# Side-chain changes in a minibinder against a phosphopantetheine attachment site

The target was the phosphopantetheine attachment site from Noviherbaspirillum humi.

Target sequence: MTTTADLDPGLLAQVGTLLVHVLGLQKDECALRAETPLLHHLPQLDSMGVMQLLTALEEQFGIAVDDSDISSATFETLGSLTAYVAAARQA

Starting binder sequence: SLLRELKRFVERYYAERGIFDPKEKARAALEEALRVNPGESGPRPALDILVDVLLEVYGEDGMSRIGAMLLAVKIFRQFMRALRRRRANQ

All structures and outcomes below were predicted by computation, and none was measured in an experiment.

## Trial 1: K74R

K74R left predicted binding essentially unchanged. On the binder's fourth helix, Lys74 had rested against target Ile70. Arginine kept that contact and added a hydrogen bond to the backbone of target Asp67, to no evident benefit. The starting design remained the reference, meaning the best design so far and the basis for the next trial.

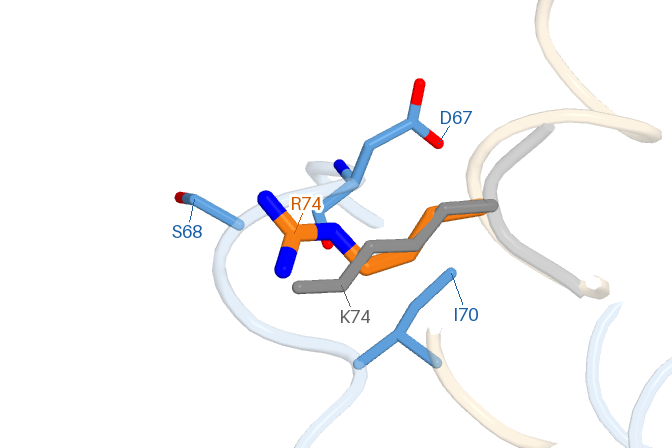
K74R near target Asp67, Ser68 and Ile70, with the old side chain gray, the new one orange and target residues blue. The close-ups each come from a single predicted structure, whose polar contacts are dashed; the text goes by what most predictions agree on, which may be fewer bonds.

## Trial 2: L47M+M69F+R77V

With L47M+M69F+R77V, computed binding went down sharply. The variant could not be placed reliably on the target, so only the old contacts offered clues. Binder Leu47 and Met69 had covered target Asp46, Ser47 and Met48 between them. Binder Arg77 had lain against target Met51, Leu54 and Ile70, formed salt bridges with Glu58 and Asp67, and hydrogen-bonded to the Val65 backbone. Short, uncharged valine could do little of this, making R77V a plausible but unisolated cause.

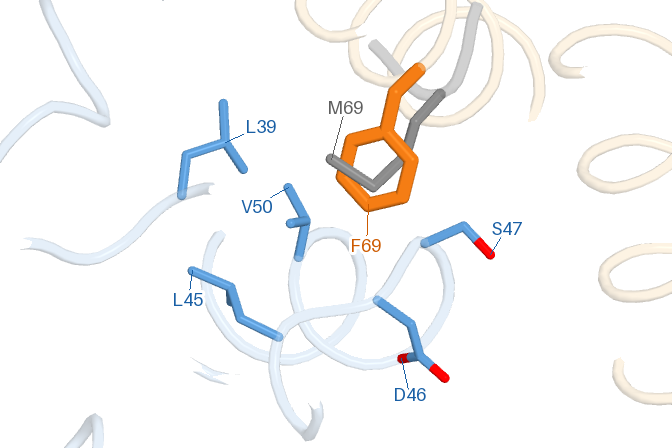
M69F beside target Leu39, Leu45, Asp46, Ser47 and Val50.

## Trial 3: L47I+D48N+F76L

L47I+D48N+F76L came out behind in the prediction. Binder Ile47 still met target Ser47 and Met48, and binder Leu76 still met target Met51, while D48N removed only a marginal contact with target Ser47. Such similar contacts did not explain the decline.

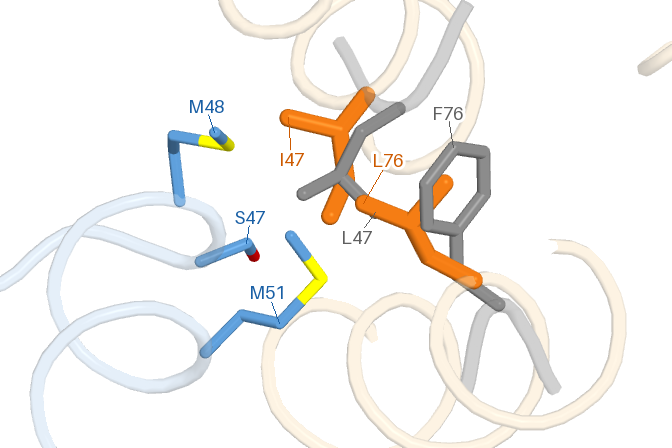
L47I and F76L with target Ser47, Met48 and Met51.

## Trial 4: L47M+D48Y+R81P

Predicted affinity was lower for L47M+D48Y+R81P. The binder's third helix gained contacts: Met47 reached target Met51, and Tyr48 hydrogen-bonded to target Asp46 and leaned on target Met48. On its fourth helix, however, Arg81's salt bridge to target Asp67 disappeared, and Val73 and Arg77 lost target Met51. These losses, along with proline's tendency to disturb helices, may have outweighed the gains.

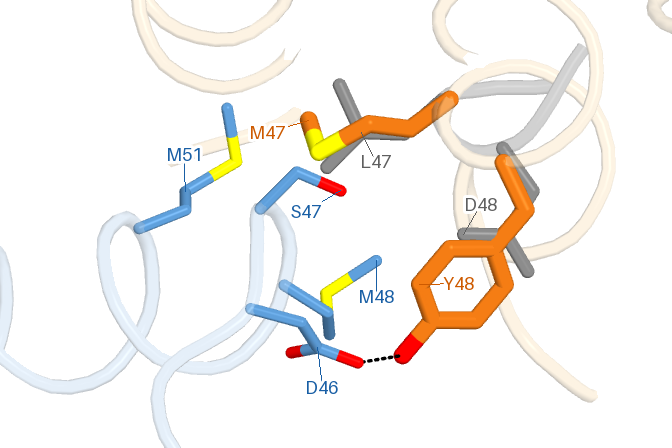
L47M and D48Y near target Asp46, Ser47, Met48 and Met51.

## Trial 5: L70G

L70G alone greatly reduced predicted binding, and no dependable model of the complex emerged. Binder Leu70 had nestled against target Ile70, Ser71 and Ser72. Glycine removes the side chain and makes a helix more flexible, and either effect could have undermined this part of the interface.

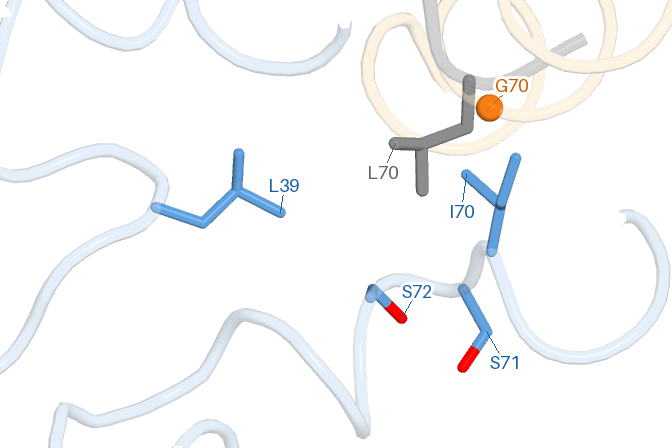
L70G facing target Leu39, Ile70, Ser71 and Ser72.

## Trial 6: P45T+R65Y+K74R

P45T+R65Y+K74R improved predicted binding and became the reference. In the binder, Thr45 made no lasting target contact, Tyr65 grazed target Asp46, and Arg74 again bonded to the backbone of target Asp67. Binder Met69 also gained target Val50. Since K74R alone had been neutral, the benefit probably involved one or both of the other changes, perhaps through a small adjustment in how the helices sat.

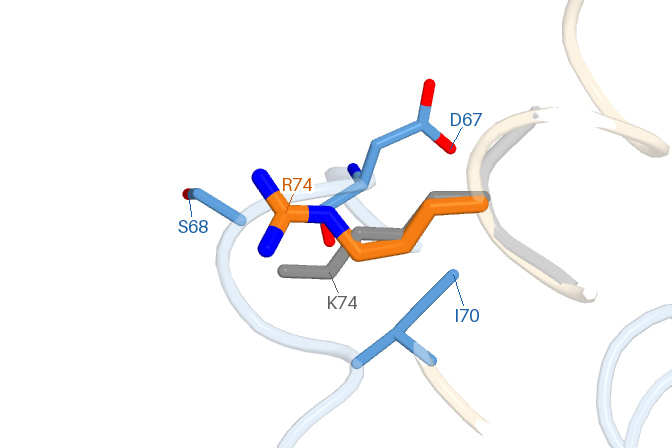
K74R alongside target Asp67, Ser68 and Ile70.

## Trial 7: I66Q

Computed binding went up with I66Q, and the change was carried forward. In the reference, binder Ile66 had touched only target Leu39, whereas glutamine reached His40 as well. A longer side chain with a polar tip may have better suited this target loop, where a hydrophobic residue adjoins a polar one.

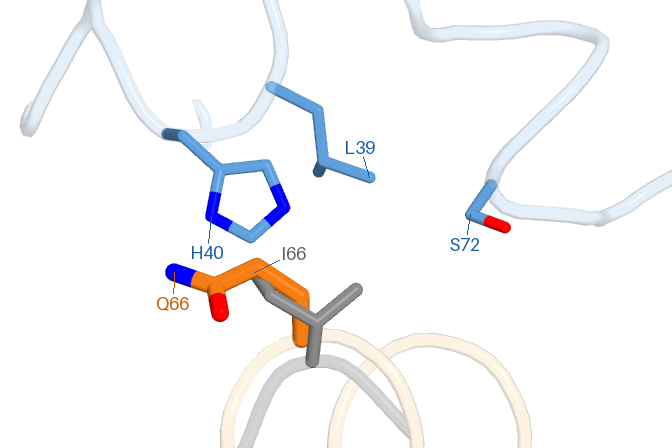
I66Q near target Leu39, His40 and Ser72.

## Trial 8: L47T+Y65H+R74Y

The L47T+Y65H+R74Y variant was expected to be a much weaker binder. Its position on the target was too uncertain to reveal new contacts. Threonine offered less hydrophobic surface for target Ser47 and Met48, and tyrosine replaced the arginine that had bonded to the backbone of target Asp67, but the separate effects remained unknown.

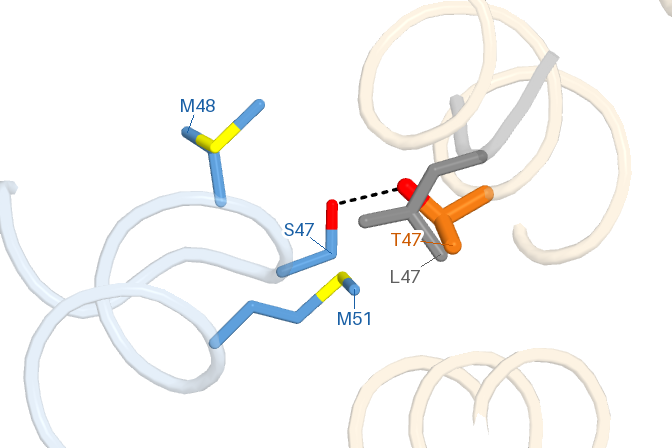
L47T beside target Ser47, Met48 and Met51.

## Trial 9: R44K+F76R+R77I

R44K+F76R+R77I came out far behind in the prediction. Binder Arg44 had paired with target Asp46 and rested on target Met48, and lysine held neither despite its like charge. Binder Arg76 still touched target Met51. Binder Ile77 retained some packing but lost the salt bridges to target Glu58 and Asp67 and the bond to the Val65 backbone. A new bridge from binder Arg74 to target Asp67 apparently could not compensate.

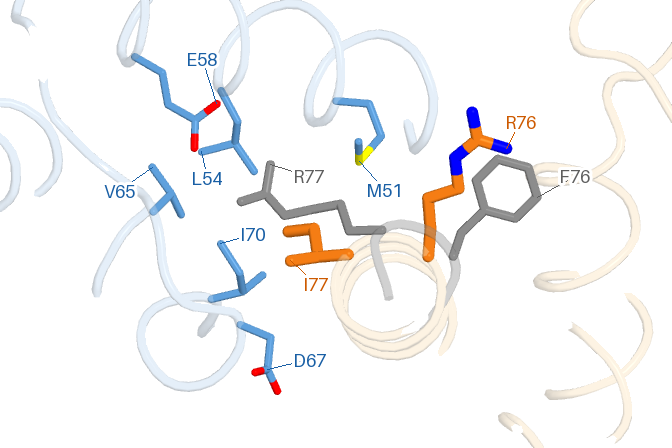
R77I and F76R with target Met51, Leu54, Glu58, Val65, Asp67 and Ile70.

## Trial 10: I19E+Q66I+G67S

Predicted binding was reduced by I19E+Q66I+G67S. Binder positions 19 and 67 had no stable target contact before or after. Restoring isoleucine at binder position 66 lost target His40, which agreed with trial 7, although the accompanying changes might also have contributed.

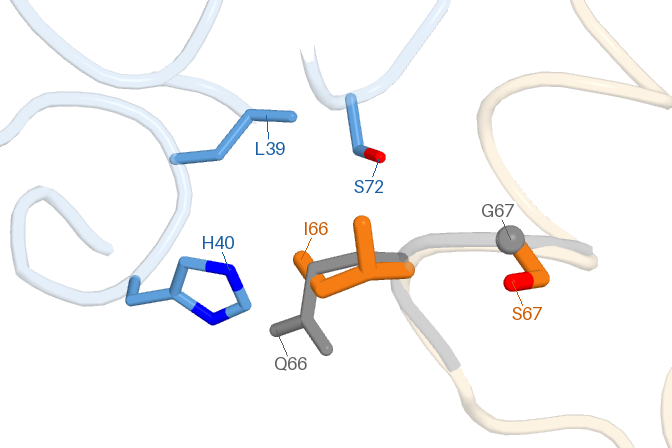
Q66I and G67S near target Leu39, His40 and Ser72.

## Trial 11: R74N+Q78Y+R81Y

R74N+Q78Y+R81Y gave much lower predicted affinity. Binder Asn74 preserved the hydrogen bond to the backbone of target Asp67, and Tyr78 only brushed that residue, as glutamine had. Binder Tyr81 could not replace arginine's salt bridge to target Asp67, and the unchanged Arg77 lost its own bridge there too. Depriving this acidic side chain of those partners was a likely cause.

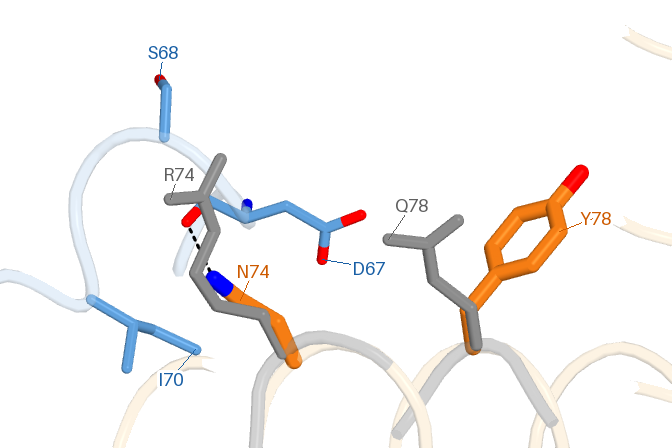
R74N and Q78Y beside target Asp67, Ser68 and Ile70.

## Trial 12: R44P+L47Q+F76Y

Computed binding went down steeply with R44P+L47Q+F76Y. Binder Pro44 stayed against target Met48 but had no charge to pair with target Asp46. Binder Gln47 traded target Met48 for Met51, which binder Tyr76 still touched but Arg77 no longer did. Both the missing salt bridge and the rearranged packing around the methionines could have mattered.

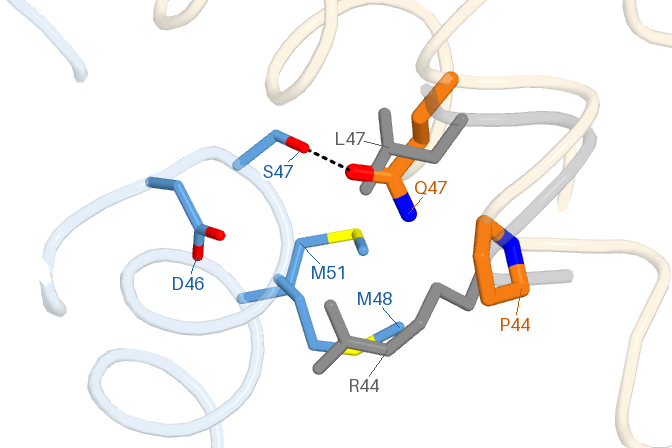
L47Q and R44P with target Asp46, Ser47, Met48 and Met51.

## Trial 13: L70T

L70T was expected to make a weaker binder. In the reference, binder Leu70 spanned target Leu39, Val50, Ile70, Ser71 and Ser72, of which threonine kept only Ile70 and Ser71. Binder Met69 picked up target Leu39 without making good the loss. Together with L70G, this suggested that the site needed a hydrophobic side chain with enough reach.

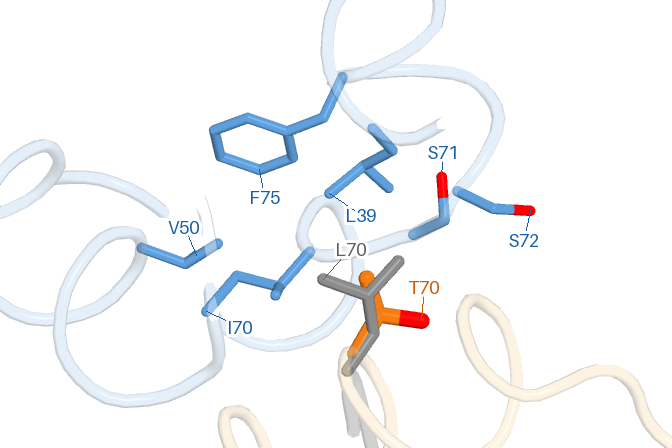
L70T among target Leu39, Val50, Ile70, Ser71, Ser72 and Phe75.

## Trial 14: S41V+G59R+G67D

S41V+G59R+G67D came out ahead in the prediction and became the reference. Binder Val41, in a loop, and Arg59, on the third helix, made no persistent target contact. Binder Asp67 lightly touched target Ser72, and binder Leu70 now reached target Phe75. Replacing helical glycines may have steadied the binder and seated Leu70 better, but no single change could be credited.

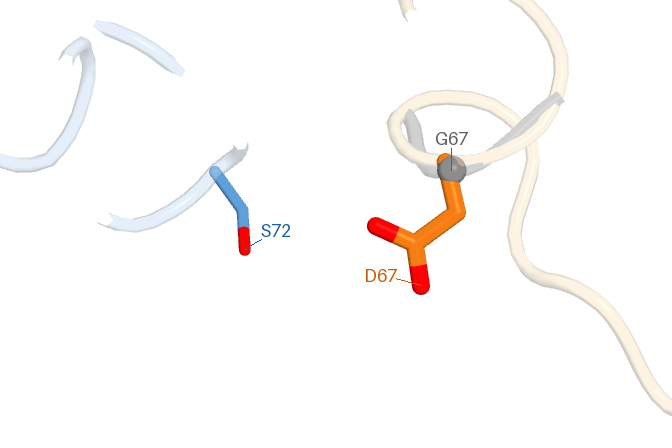
G67D next to target Ser72.

## Trial 15: R8E+Y14F+E60P

Predicted affinity stayed about level with R8E+Y14F+E60P, and the reference was retained. None of these positions, on the binder's first and third helices, engaged the target. Binder Arg74 lost its bond to the backbone of target Asp67, another hint that this bond contributed little.

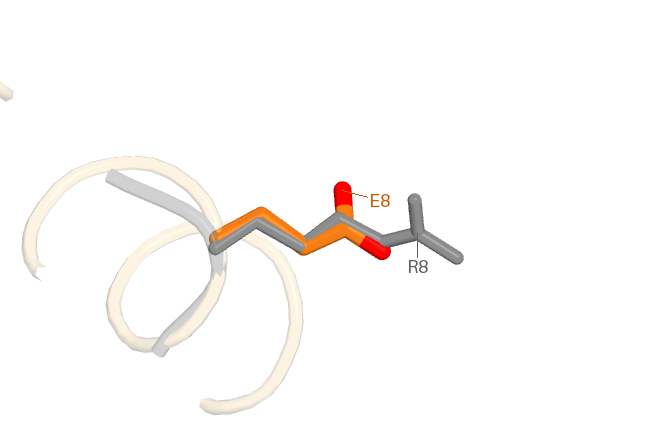
R8E, with no target residue near enough to be drawn.

## Trial 16: L47M+L70M+Q78N

L47M+L70M+Q78N strongly reduced predicted binding. Binder Met47 exchanged target Met48 for Met51, binder Met70 lost target Ser72, and binder Met69 shifted from target Val50 to Leu39. Binder Asn78 gained a hydrogen bond to target Asp67. Flexible methionines may have fitted less snugly than leucines, though these modest shifts did not fully explain so large a drop.

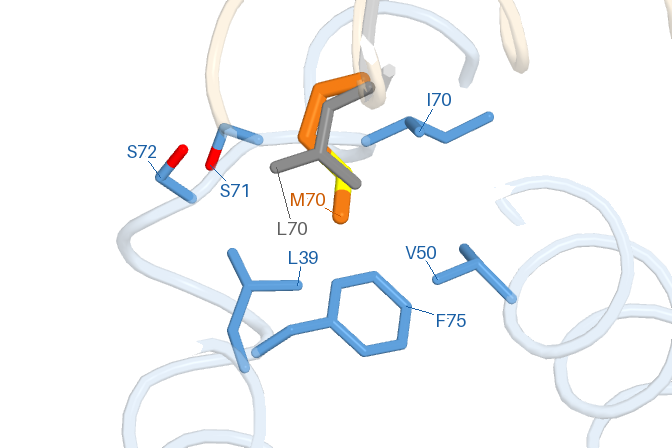
L70M with target Leu39, Val50, Ile70, Ser71, Ser72 and Phe75.

## Trial 17: Y65Q+L70W+Q78R

For Y65Q+L70W+Q78R, computed binding went down. Binder Trp70 kept leucine's partners and added a hydrogen bond to target Ser72, while Y65Q removed only faint contacts. Binder Arg78 formed a salt bridge with target Asp67, but Arg77 and Arg81 lost theirs, with Arg81 turning to target Glu58. Binder Met69 also lost target Val50. The added arginine may have competed with its neighbors, and the bulky tryptophan may have disturbed nearby packing.

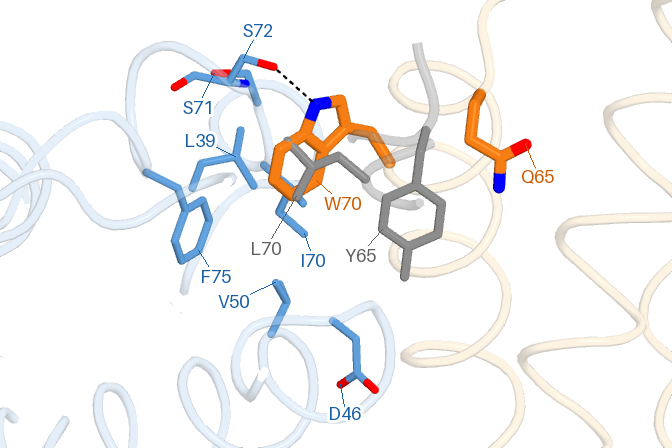
L70W and Y65Q near target Leu39, Asp46, Val50, Ile70, Ser72 and Phe75.

## Trial 18: V73F

Predicted affinity was far lower with V73F. Binder Val73 had sat centrally, against target Ser47, Val50, Met51 and Ile70. Phenylalanine reached target Leu54 but left Ser47, and binder Leu47, Leu70 and Arg77 lost target Met48, Ile70 and Met51, respectively. The ring was probably too large for the space and pushed the surrounding contacts apart.

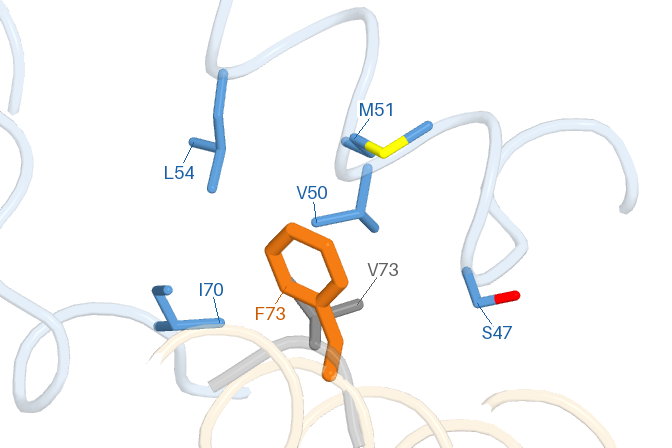
V73F among target Ser47, Val50, Met51, Leu54 and Ile70.

## Trial 19: R44Q+L47K+F76A

R44Q+L47K+F76A fell far behind the reference in the prediction. Binder Gln44 gave up target Asp46 and Met48, and binder Lys47 moved from target Ser47 and Met48 to Met51. Neither Ala76 nor Arg77 of the binder held target Met51. Removing a salt bridge while stripping hydrophobic cover from the methionines plausibly accounted for the loss.

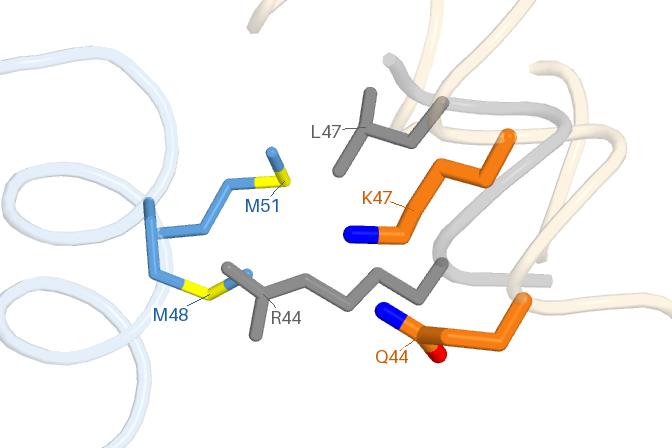
L47K and R44Q near target Met48 and Met51, with the old binder laid onto the new pose.

## The final design

The best design came from trial 14 and carried S41V+P45T+G59R+R65Y+I66Q+G67D+K74R. Its predicted affinity was far higher than that of the starting design, and its interface was modelled with confidence.

Final binder sequence: SLLRELKRFVERYYAERGIFDPKEKARAALEEALRVNPGEVGPRTALDILVDVLLEVYREDGMSYQDAMLLAVRIFRQFMRALRRRRANQ

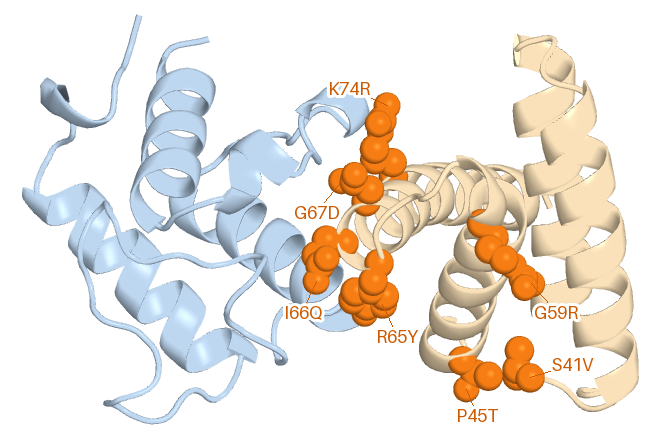
The whole final complex, with the target pale blue, the binder pale orange and side chains that differ from the start as orange spheres.

## What the predictions favored

The predictions favored a closely fitted hydrophobic center on the binder's fourth helix. Small Val73 suited the space among target Ser47, Val50, Met51 and Ile70, while Leu70 reached from target Leu39 to Phe75. Single changes gave the clearest evidence here: phenylalanine at 73 and glycine or threonine at 70 lowered predicted affinity, whereas glutamine at 66, beside target Leu39 and His40, raised it.

Around that center, the favored designs met acidic residues with arginine: binder Arg44 with target Asp46, Arg77 with target Glu58 and Asp67, and Arg81 with target Asp67. Hydrophobic binder residues Leu47, Met69 and Phe76 covered the target stretch from Asp46 to Met51. These preferences were less certain because they came from combined changes, as did the gains involving peripheral positions.

The predictions argued against crowding binder position 73, shrinking position 70, removing the salt-bridging arginines or uncovering the target's methionines. New hydrogen bonds and salt bridges did not improve computed binding when established contacts were lost along the way.